Biochemist: The starting design is a nanobody against an archaeal 4a-hydroxytetrahydrobiopterin dehydratase.

The target sequence is: MKPQNAKRKAKTTATFGVEDISLADEDCVPNVTGKQKLSTDEAQALLGQINPQWSIEDQPCIQRAFSFPDFATALAFVVKAGAVCEEQNHHADFQLGWGFAVVKIWSHDAGGLTRSDFILAAKIDLI

The nanobody sequence is: QVQLVESGGGLVQAGASLRLSCAASGSGLNFKNSRLGWYRQAPGKQRELVAAILIGDDYANYADSVKGRFTISRDRAKNMVYLQMNSLKPEDTAVYYCNFIKFKSSGTEESWGQGTQVTVSS

The predicted pose of the binder on its target:
């Protein structure tokens, strides 16, 4: 069974805190060879703009573990995060267990991390 | 690899308290992107989660059967995790296991201790 249709209600950005309009307000874009790959310094700067529990891992990818009270709430989160991935046409890998979910984001065709990886992470942070 | 050693089990009467300890070794990077927890297994039953803590944000979750009675905590400097068990009941009788999960980019590593027996007499 392939991905479900995701309907995303219009998200009201509540205010104009400078932080509130950064990465999460952008849209992911398709990668092209060499145009989207970030330098190490650029990736580190973007990492500082998302939840501090995201980390850059080998592959490379960015990864965050999320905690929940039980399996059902973790599953509901993964479904919502998956819907964001489908809307943005930029996808994460997920690991789901009782009380936790791990989100791993990487760009298959870029040879490294891209801004879209961090945009997706920022949107997932708002779930 | 992470090694886990539990201690602090024993025989106690209902209503008593007990504190379990789990020493994690394998030093250096063993708590980055990781989860420490306590599971238990009573005779004839499946192993079940008791309490867990995500190292990055120190978020703790608990099985419903122990909420309000048990508290998980950790000592970052000593790489120790504890389970304070108050108001113990006979149904808390089980072997208690410390568990460690490290979330790696290519999968997970999971380690278990050998277990410590807790027996609560009525």
């Amino acid at each position: 069974m392939k991905p479900q249709n995701a309907k995303r209600k219009a998200k009201t950005t509540a205010t104009f805190g400078v932080e509130d309009i950064s990465l999460a307000d952008e849209d992911c874009v398709p990668n092209v060879t060499g145009k989207q790959k970030l330098s190490t310094d650029e990736a580190q700067a973007l990492l500082g703009q998302i939840n501090p529990q995201w980390s850059i891992e080998d592959q490379p990818c960015i990864q965050r573990a999320f905690s929940f009270p039980d399996f059902a709430t973790a599953l509901a989160f993964v479904v919502k995060a998956g819907a964001v991935c489908e809307e943005q046409n930029h996808h994460a890998d997920f690991q789901l267990g009782w009380g936790f979910a791990v989100v791993k984001i990487w760009s298959h065709d870029a040879g490294g991390l891209t801004r879209s990886d961090f945009i997706l992470a920022a949107k997932i942070d708002l779930i | 690899q992470v090694q886990l050693v539990e201690s602090g089990g024993g025989l106690v009467q209902a209503g008593a308290s007990l504190r379990l300890s789990c020493a994690a070794s394998g030093s250096g990077l063993n708590f980055k992107n990781s989860r420490l927890g306590w599971y238990r297994q009573a005779p004839g039953k499946q192993r079940e989660l008791v309490a867990a803590i995500l190292i990055g944000d120190d978020y703790a979750n608990y099985a419903d059967s122990v909420k309000g009675r048990f508290t998980i905590s950790r000592d970052r400097a000593k790489n120790m995790v504890y389970l304070q068990m108050n108001s113990l009941k006979p149904e808390d009788t089980a072997v208690y296991y410390c568990n460690f999960i490290k979330f790696k980019s290519s999968g997970t590593e999971e380690s278990w201790g050998q277990g410590t027996q807790v027996t609560v007499s009525s």

How does it sit on the target?

Structural biologist: It has no reliable predicted placement. All structures and effects on binding here come from calculation rather than measurement. Residues are numbered sequentially along each chain, without an antibody scheme. Each mutant is built on and compared with the best design so far, the template.

Biochemist: What happens with D57Y in CDR2 and S106E in CDR3?

Structural biologist: The calculation disfavors that mutant. An acid becomes aromatic in one loop, and the other loop gains an acid. Neither version docks convincingly, so contacts cannot explain the result.

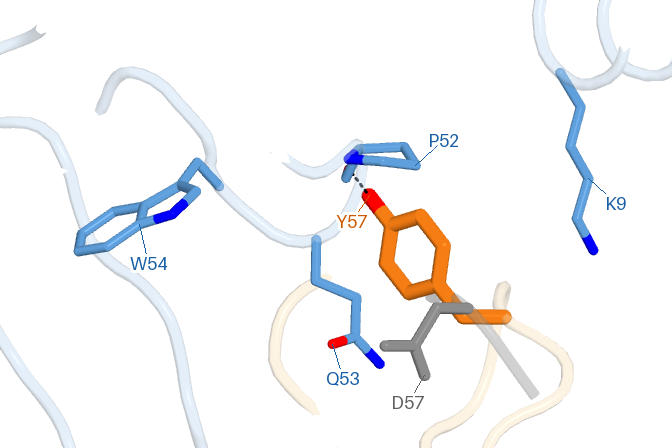
D57Y with target K9, P52, Q53 and W54, showing the old side chain in gray, the new in orange and the target's residues in blue. Throughout, dashed lines are the polar contacts of just the one model drawn; the discussion ignores those that don't recur across predictions.

Biochemist: And R35K in CDR1, with D57S and S105K?

Structural biologist: Disfavored as well. Position 35 stays basic, while losing an aspartate and adding a lysine makes the nanobody more positive. No dependable pose emerges.

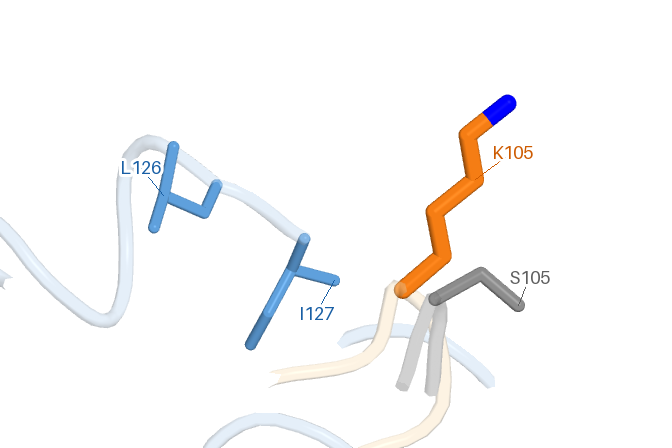
S105K with target L126 and I127.

Biochemist: What about R35Y with G107A?

Structural biologist: This pair is disfavored. A neutral ring replaces the charged arginine, and alanine restricts the CDR3 backbone, but the placement remains too uncertain to interpret either replacement.

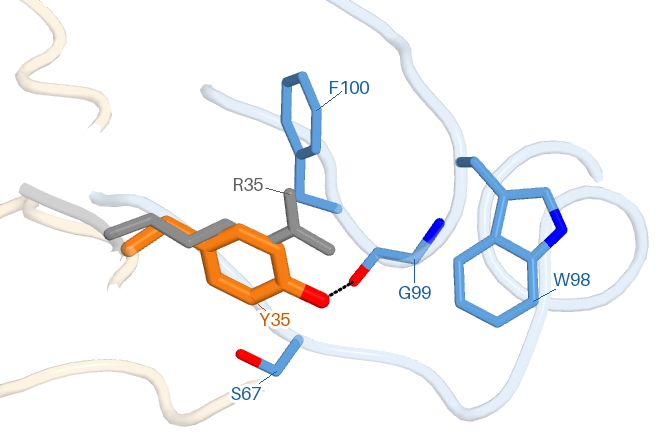
R35Y with target S67, W98, G99 and F100.

Biochemist: How do L54E and S105P fare?

Structural biologist: The calculation favors the template over them. Glutamate puts a charge where CDR2 has a hydrophobic side chain, and proline stiffens CDR3 and removes a backbone hydrogen-bond donor. Either could be costly, though there is no trustworthy interface to check.

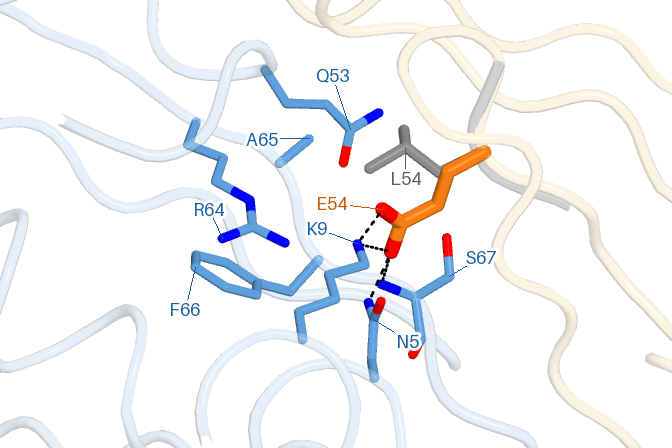
L54E with target residues including R64, A65, F66 and S67.

Biochemist: What does I101R do alone?

Structural biologist: It is disfavored. A branched hydrophobic residue in CDR3 becomes long and positively charged, and the nanobody still has no defined site.

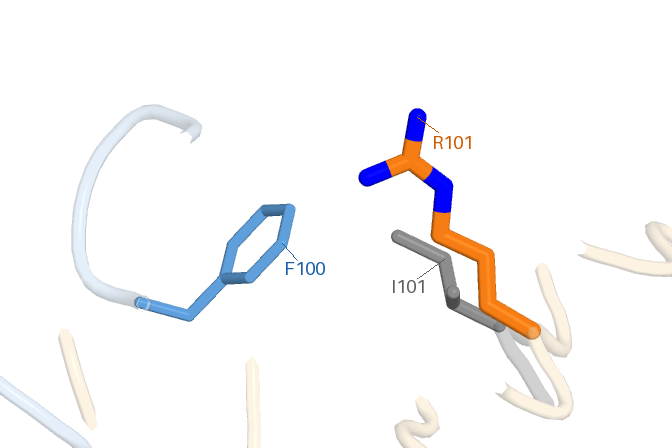
I101R with target F100.

Biochemist: Suppose R35F is paired with F103W?

Structural biologist: That mutant is disfavored by the calculation. CDR1 gains an aromatic ring and the one in CDR3 grows larger. With the pose unresolved, I cannot assign the loss to either.

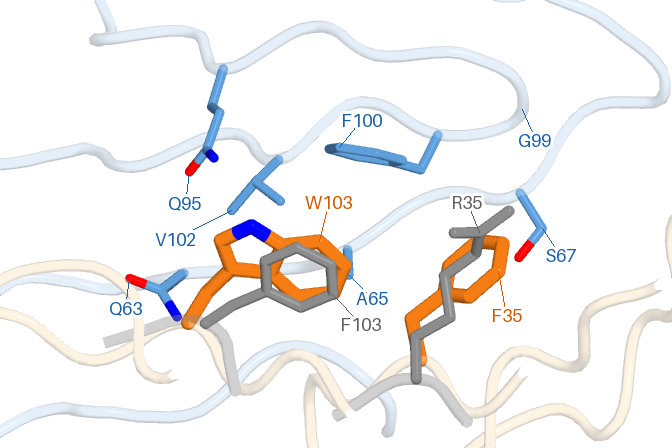
F103W and R35F with target residues including Q63, S67, F100 and V102.

Biochemist: And R35S, D57K and S106R together?

Structural biologist: The combination is disfavored. Positive charge leaves CDR1 and appears in the other two loops, without settling the placement. The starting design remains the template.

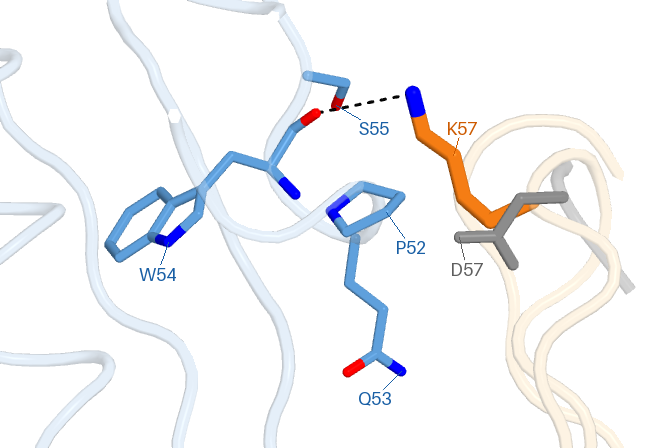
D57K with target P52, Q53, W54 and S55.

Biochemist: What about N61Q in CDR2?

Structural biologist: The calculation disfavors it. Glutamine keeps the amide and extends its reach by one methylene. Length may matter here, but neither version offers reliable contacts to show why.

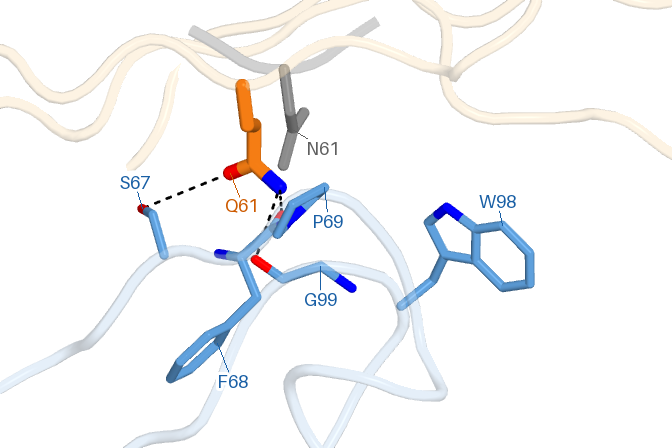
N61Q with target S67, F68, P69, W98 and G99.

Biochemist: How about R35F, K104L and S105G?

Structural biologist: This mutant is favored, and it takes up a well-defined pose on the target's strands and neighboring loops. The nanobody's F35 rests against target S67 and F100. In CDR3, the backbone of L104 hydrogen-bonds to the target's own K104, and the backbone of G105 to target D58 and Q59.

Phenylalanine plausibly suits the partly aromatic patch, losing the lysine may relieve repulsion from target K104, and glycine may let the loop bend into place. None can take sole credit, especially as R35F is also in the disfavored mutant with F103W. All three pass into the new template.

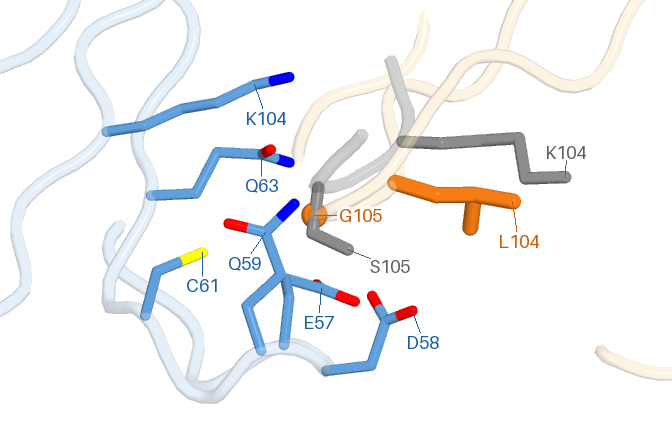
S105G and K104L with target residues including D58, Q59, Q63 and K104.

Biochemist: From there, what do D57G and S106Y do?

Structural biologist: They are strongly disfavored. In the template, the backbone of D57 hydrogen-bonds to target Q53, and S106 bonds to target D58. The mutant can no longer be placed with confidence. Glycine may loosen CDR2, or tyrosine may fit poorly beside the target loop, but the effects cannot be separated.

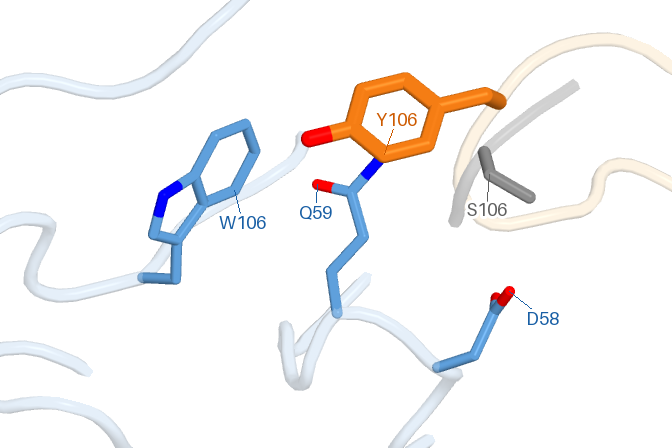
S106Y with target D58, Q59 and W106.

Biochemist: And L104S, S106H and G107E, all in CDR3?

Structural biologist: The calculation disfavors the set. Position 104 loses its backbone bond to target K104, and the serine only grazes target E57 and Q63. H106 trades the bond to target D58 for one to Q59, and lies against target Q59 and W106. G107 brushes target K104, whereas the glutamate finds no consistent partner.

Elsewhere, the nanobody's F31 meets target E57 and its N61 meets target F68, but L54 leaves target F66. The G105 backbone gains a bond to target Q63 and loses that to D58. The new contacts apparently do not repay the losses.

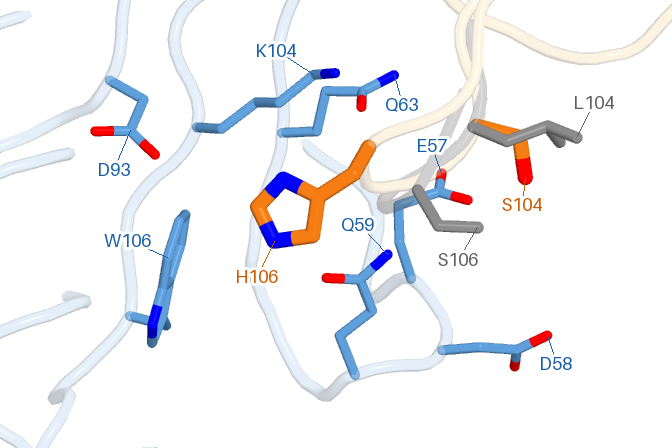
S106H and L104S with target residues including D58, Q59, K104 and W106.

Biochemist: What about S106K by itself?

Structural biologist: The calculation is essentially indifferent, so the template keeps serine. The hydrogen bond to target D58 disappears, and lysine only skims target Q59. That suggests the bond is dispensable, or that a positive charge near an acidic stretch compensates.

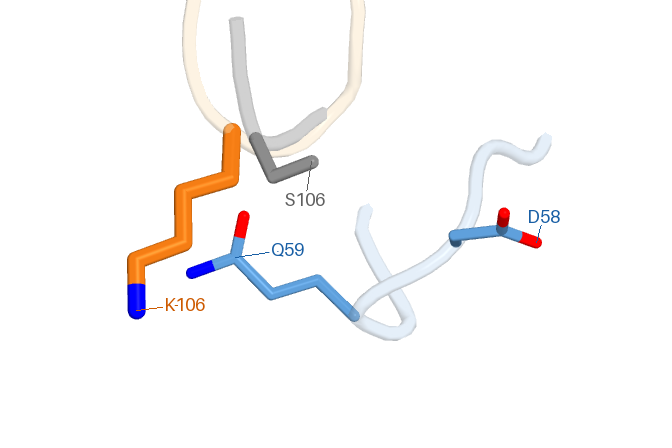
S106K with target D58 and Q59.

Biochemist: How does Y59K in CDR2 fare?

Structural biologist: It is favored and joins the template. Tyrosine lies against target S67, while lysine makes only glancing contact there. The contacts do not explain the gain, though they suggest that the ring's packing is not needed.

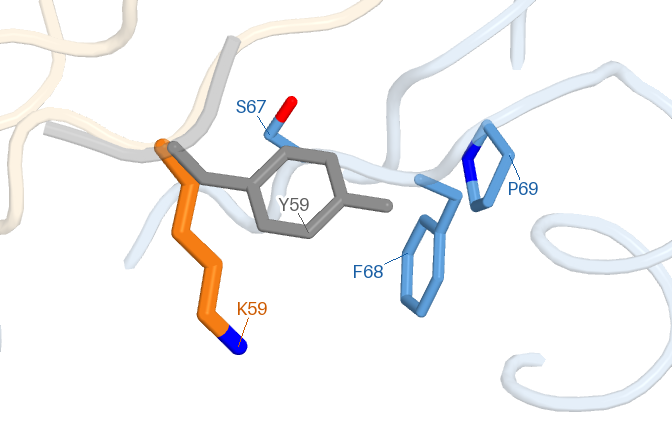
Y59K with target S67, F68 and P69.

Biochemist: What happens with G56K and F103Y?

Structural biologist: The calculation disfavors them heavily, and the pose becomes uncertain. In the template, G56 just reaches target Q53, while F103 bonds through its backbone to target Q63 and nestles against target Q95, F100 and V102. Tyrosine's hydroxyl may be hard to accommodate on that largely hydrophobic patch, or lysine may be too large beside Q53. Either replacement could be responsible.

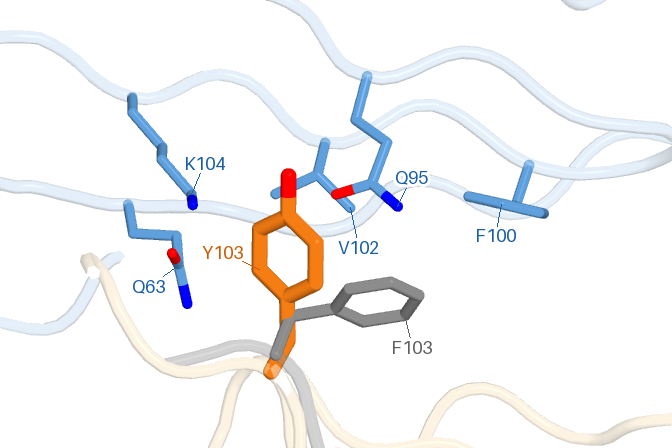
F103Y with target Q63, Q95, F100, V102 and K104.

Biochemist: And G56A with I101R?

Structural biologist: This pair is favored, and both enter the template. Alanine packs against target Q53, which glycine only brushes. R101 lightly touches target F100, where isoleucine has no lasting contact with the target.

The neighbors rearrange too. The nanobody's N33 and the backbone of I55 give up hydrogen bonds to target Q53, while D57 gains one. F31 settles against target E57, and N33 against target Q63. Alanine's methyl may fill a small gap, but its effect is not isolated. I101R alone is disfavored in the starting design, so it may be a passenger here or depend on its new surroundings.

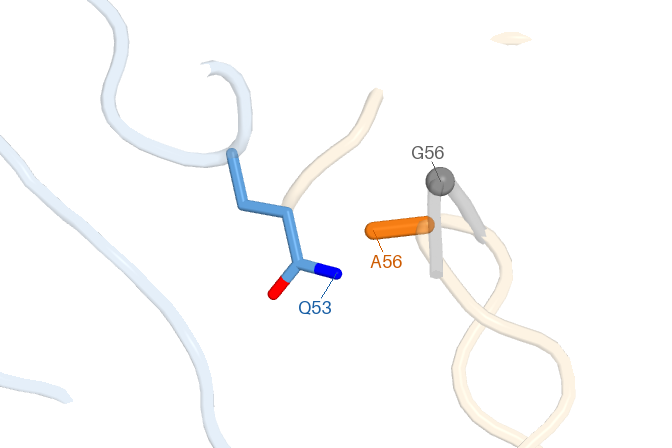
G56A with target Q53.

Biochemist: What about N33T, L54G and F103V?

Structural biologist: That mutant is disfavored by a wide margin. N33 hydrogen-bonds to target S55, E57 and the backbone of A65. Threonine keeps the packing along target Q63, R64 and A65, but bonds only to Q63. L54 covers target A65, F66 and S67, whereas glycine scarcely reaches S67. V103 retains the backbone bond to target Q63 and the contact with V102, but loses Q95 and F100.

Nearby, the nanobody's K32 loses its bond to the backbone of target W54, and F35 shifts from target S67 to A65. D57 switches from target Q53 to S67, against which K59 now packs. The smaller side chains probably leave the strand surface poorly covered, though their individual costs are unknown.

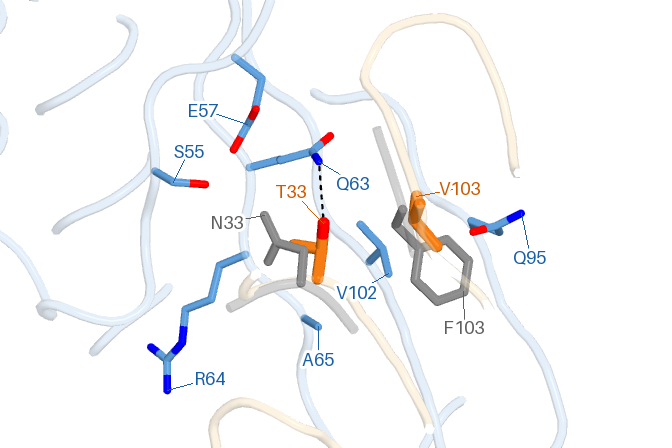
N33T and F103V with target residues including S55, E57, Q63, A65 and V102.

Biochemist: Which design comes out best overall?

Structural biologist: The one carrying R35F, G56A, Y59K, I101R, K104L and S105G. The calculation strongly favors it over the start, and its interface is confidently predicted.

Its sequence is: QVQLVESGGGLVQAGASLRLSCAASGSGLNFKNSFLGWYRQAPGKQRELVAAILIADDKANYADSVKGRFTISRDRAKNMVYLQMNSLKPEDTAVYYCNFRKFLGSGTEESWGQGTQVTVSS

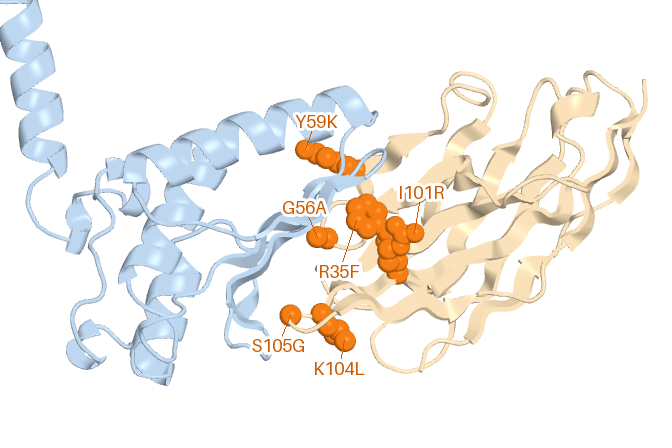
The whole final complex, with the target in pale blue, the nanobody in pale orange and side chains that differ from the start as orange spheres.

Biochemist: So what does this target want from a binder?

Structural biologist: The predictions favor hydrophobic cover over its strands: phenylalanine at nanobody position 35 against target S67 and F100, leucine at 54 along target A65 to S67, and phenylalanine at 103 over target Q95, F100 and V102. The framework adds L49, Y62 and D64 around target W98.

Polar contacts surround that cover. Short amides appear to suit positions 33 and 61, with N33 bonding to target S55, E57 and A65, and N61 to target S67 and G99. K32 bonds to the target backbone at P52 and W54, while a small A56 and a polar D57 engage target Q53. The backbones of K59, F103 and G105 bond to target S67, Q63 and Q59, respectively, and position 106 accepts serine or lysine.

The predictions argue most against shrinking 33, 54 and 103 together, pairing lysine at 56 with tyrosine at 103, or pairing glycine at 57 with tyrosine at 106. Every mutant that replaces F103 is disfavored, although always alongside other replacements, so keeping that phenylalanine is the cautious choice.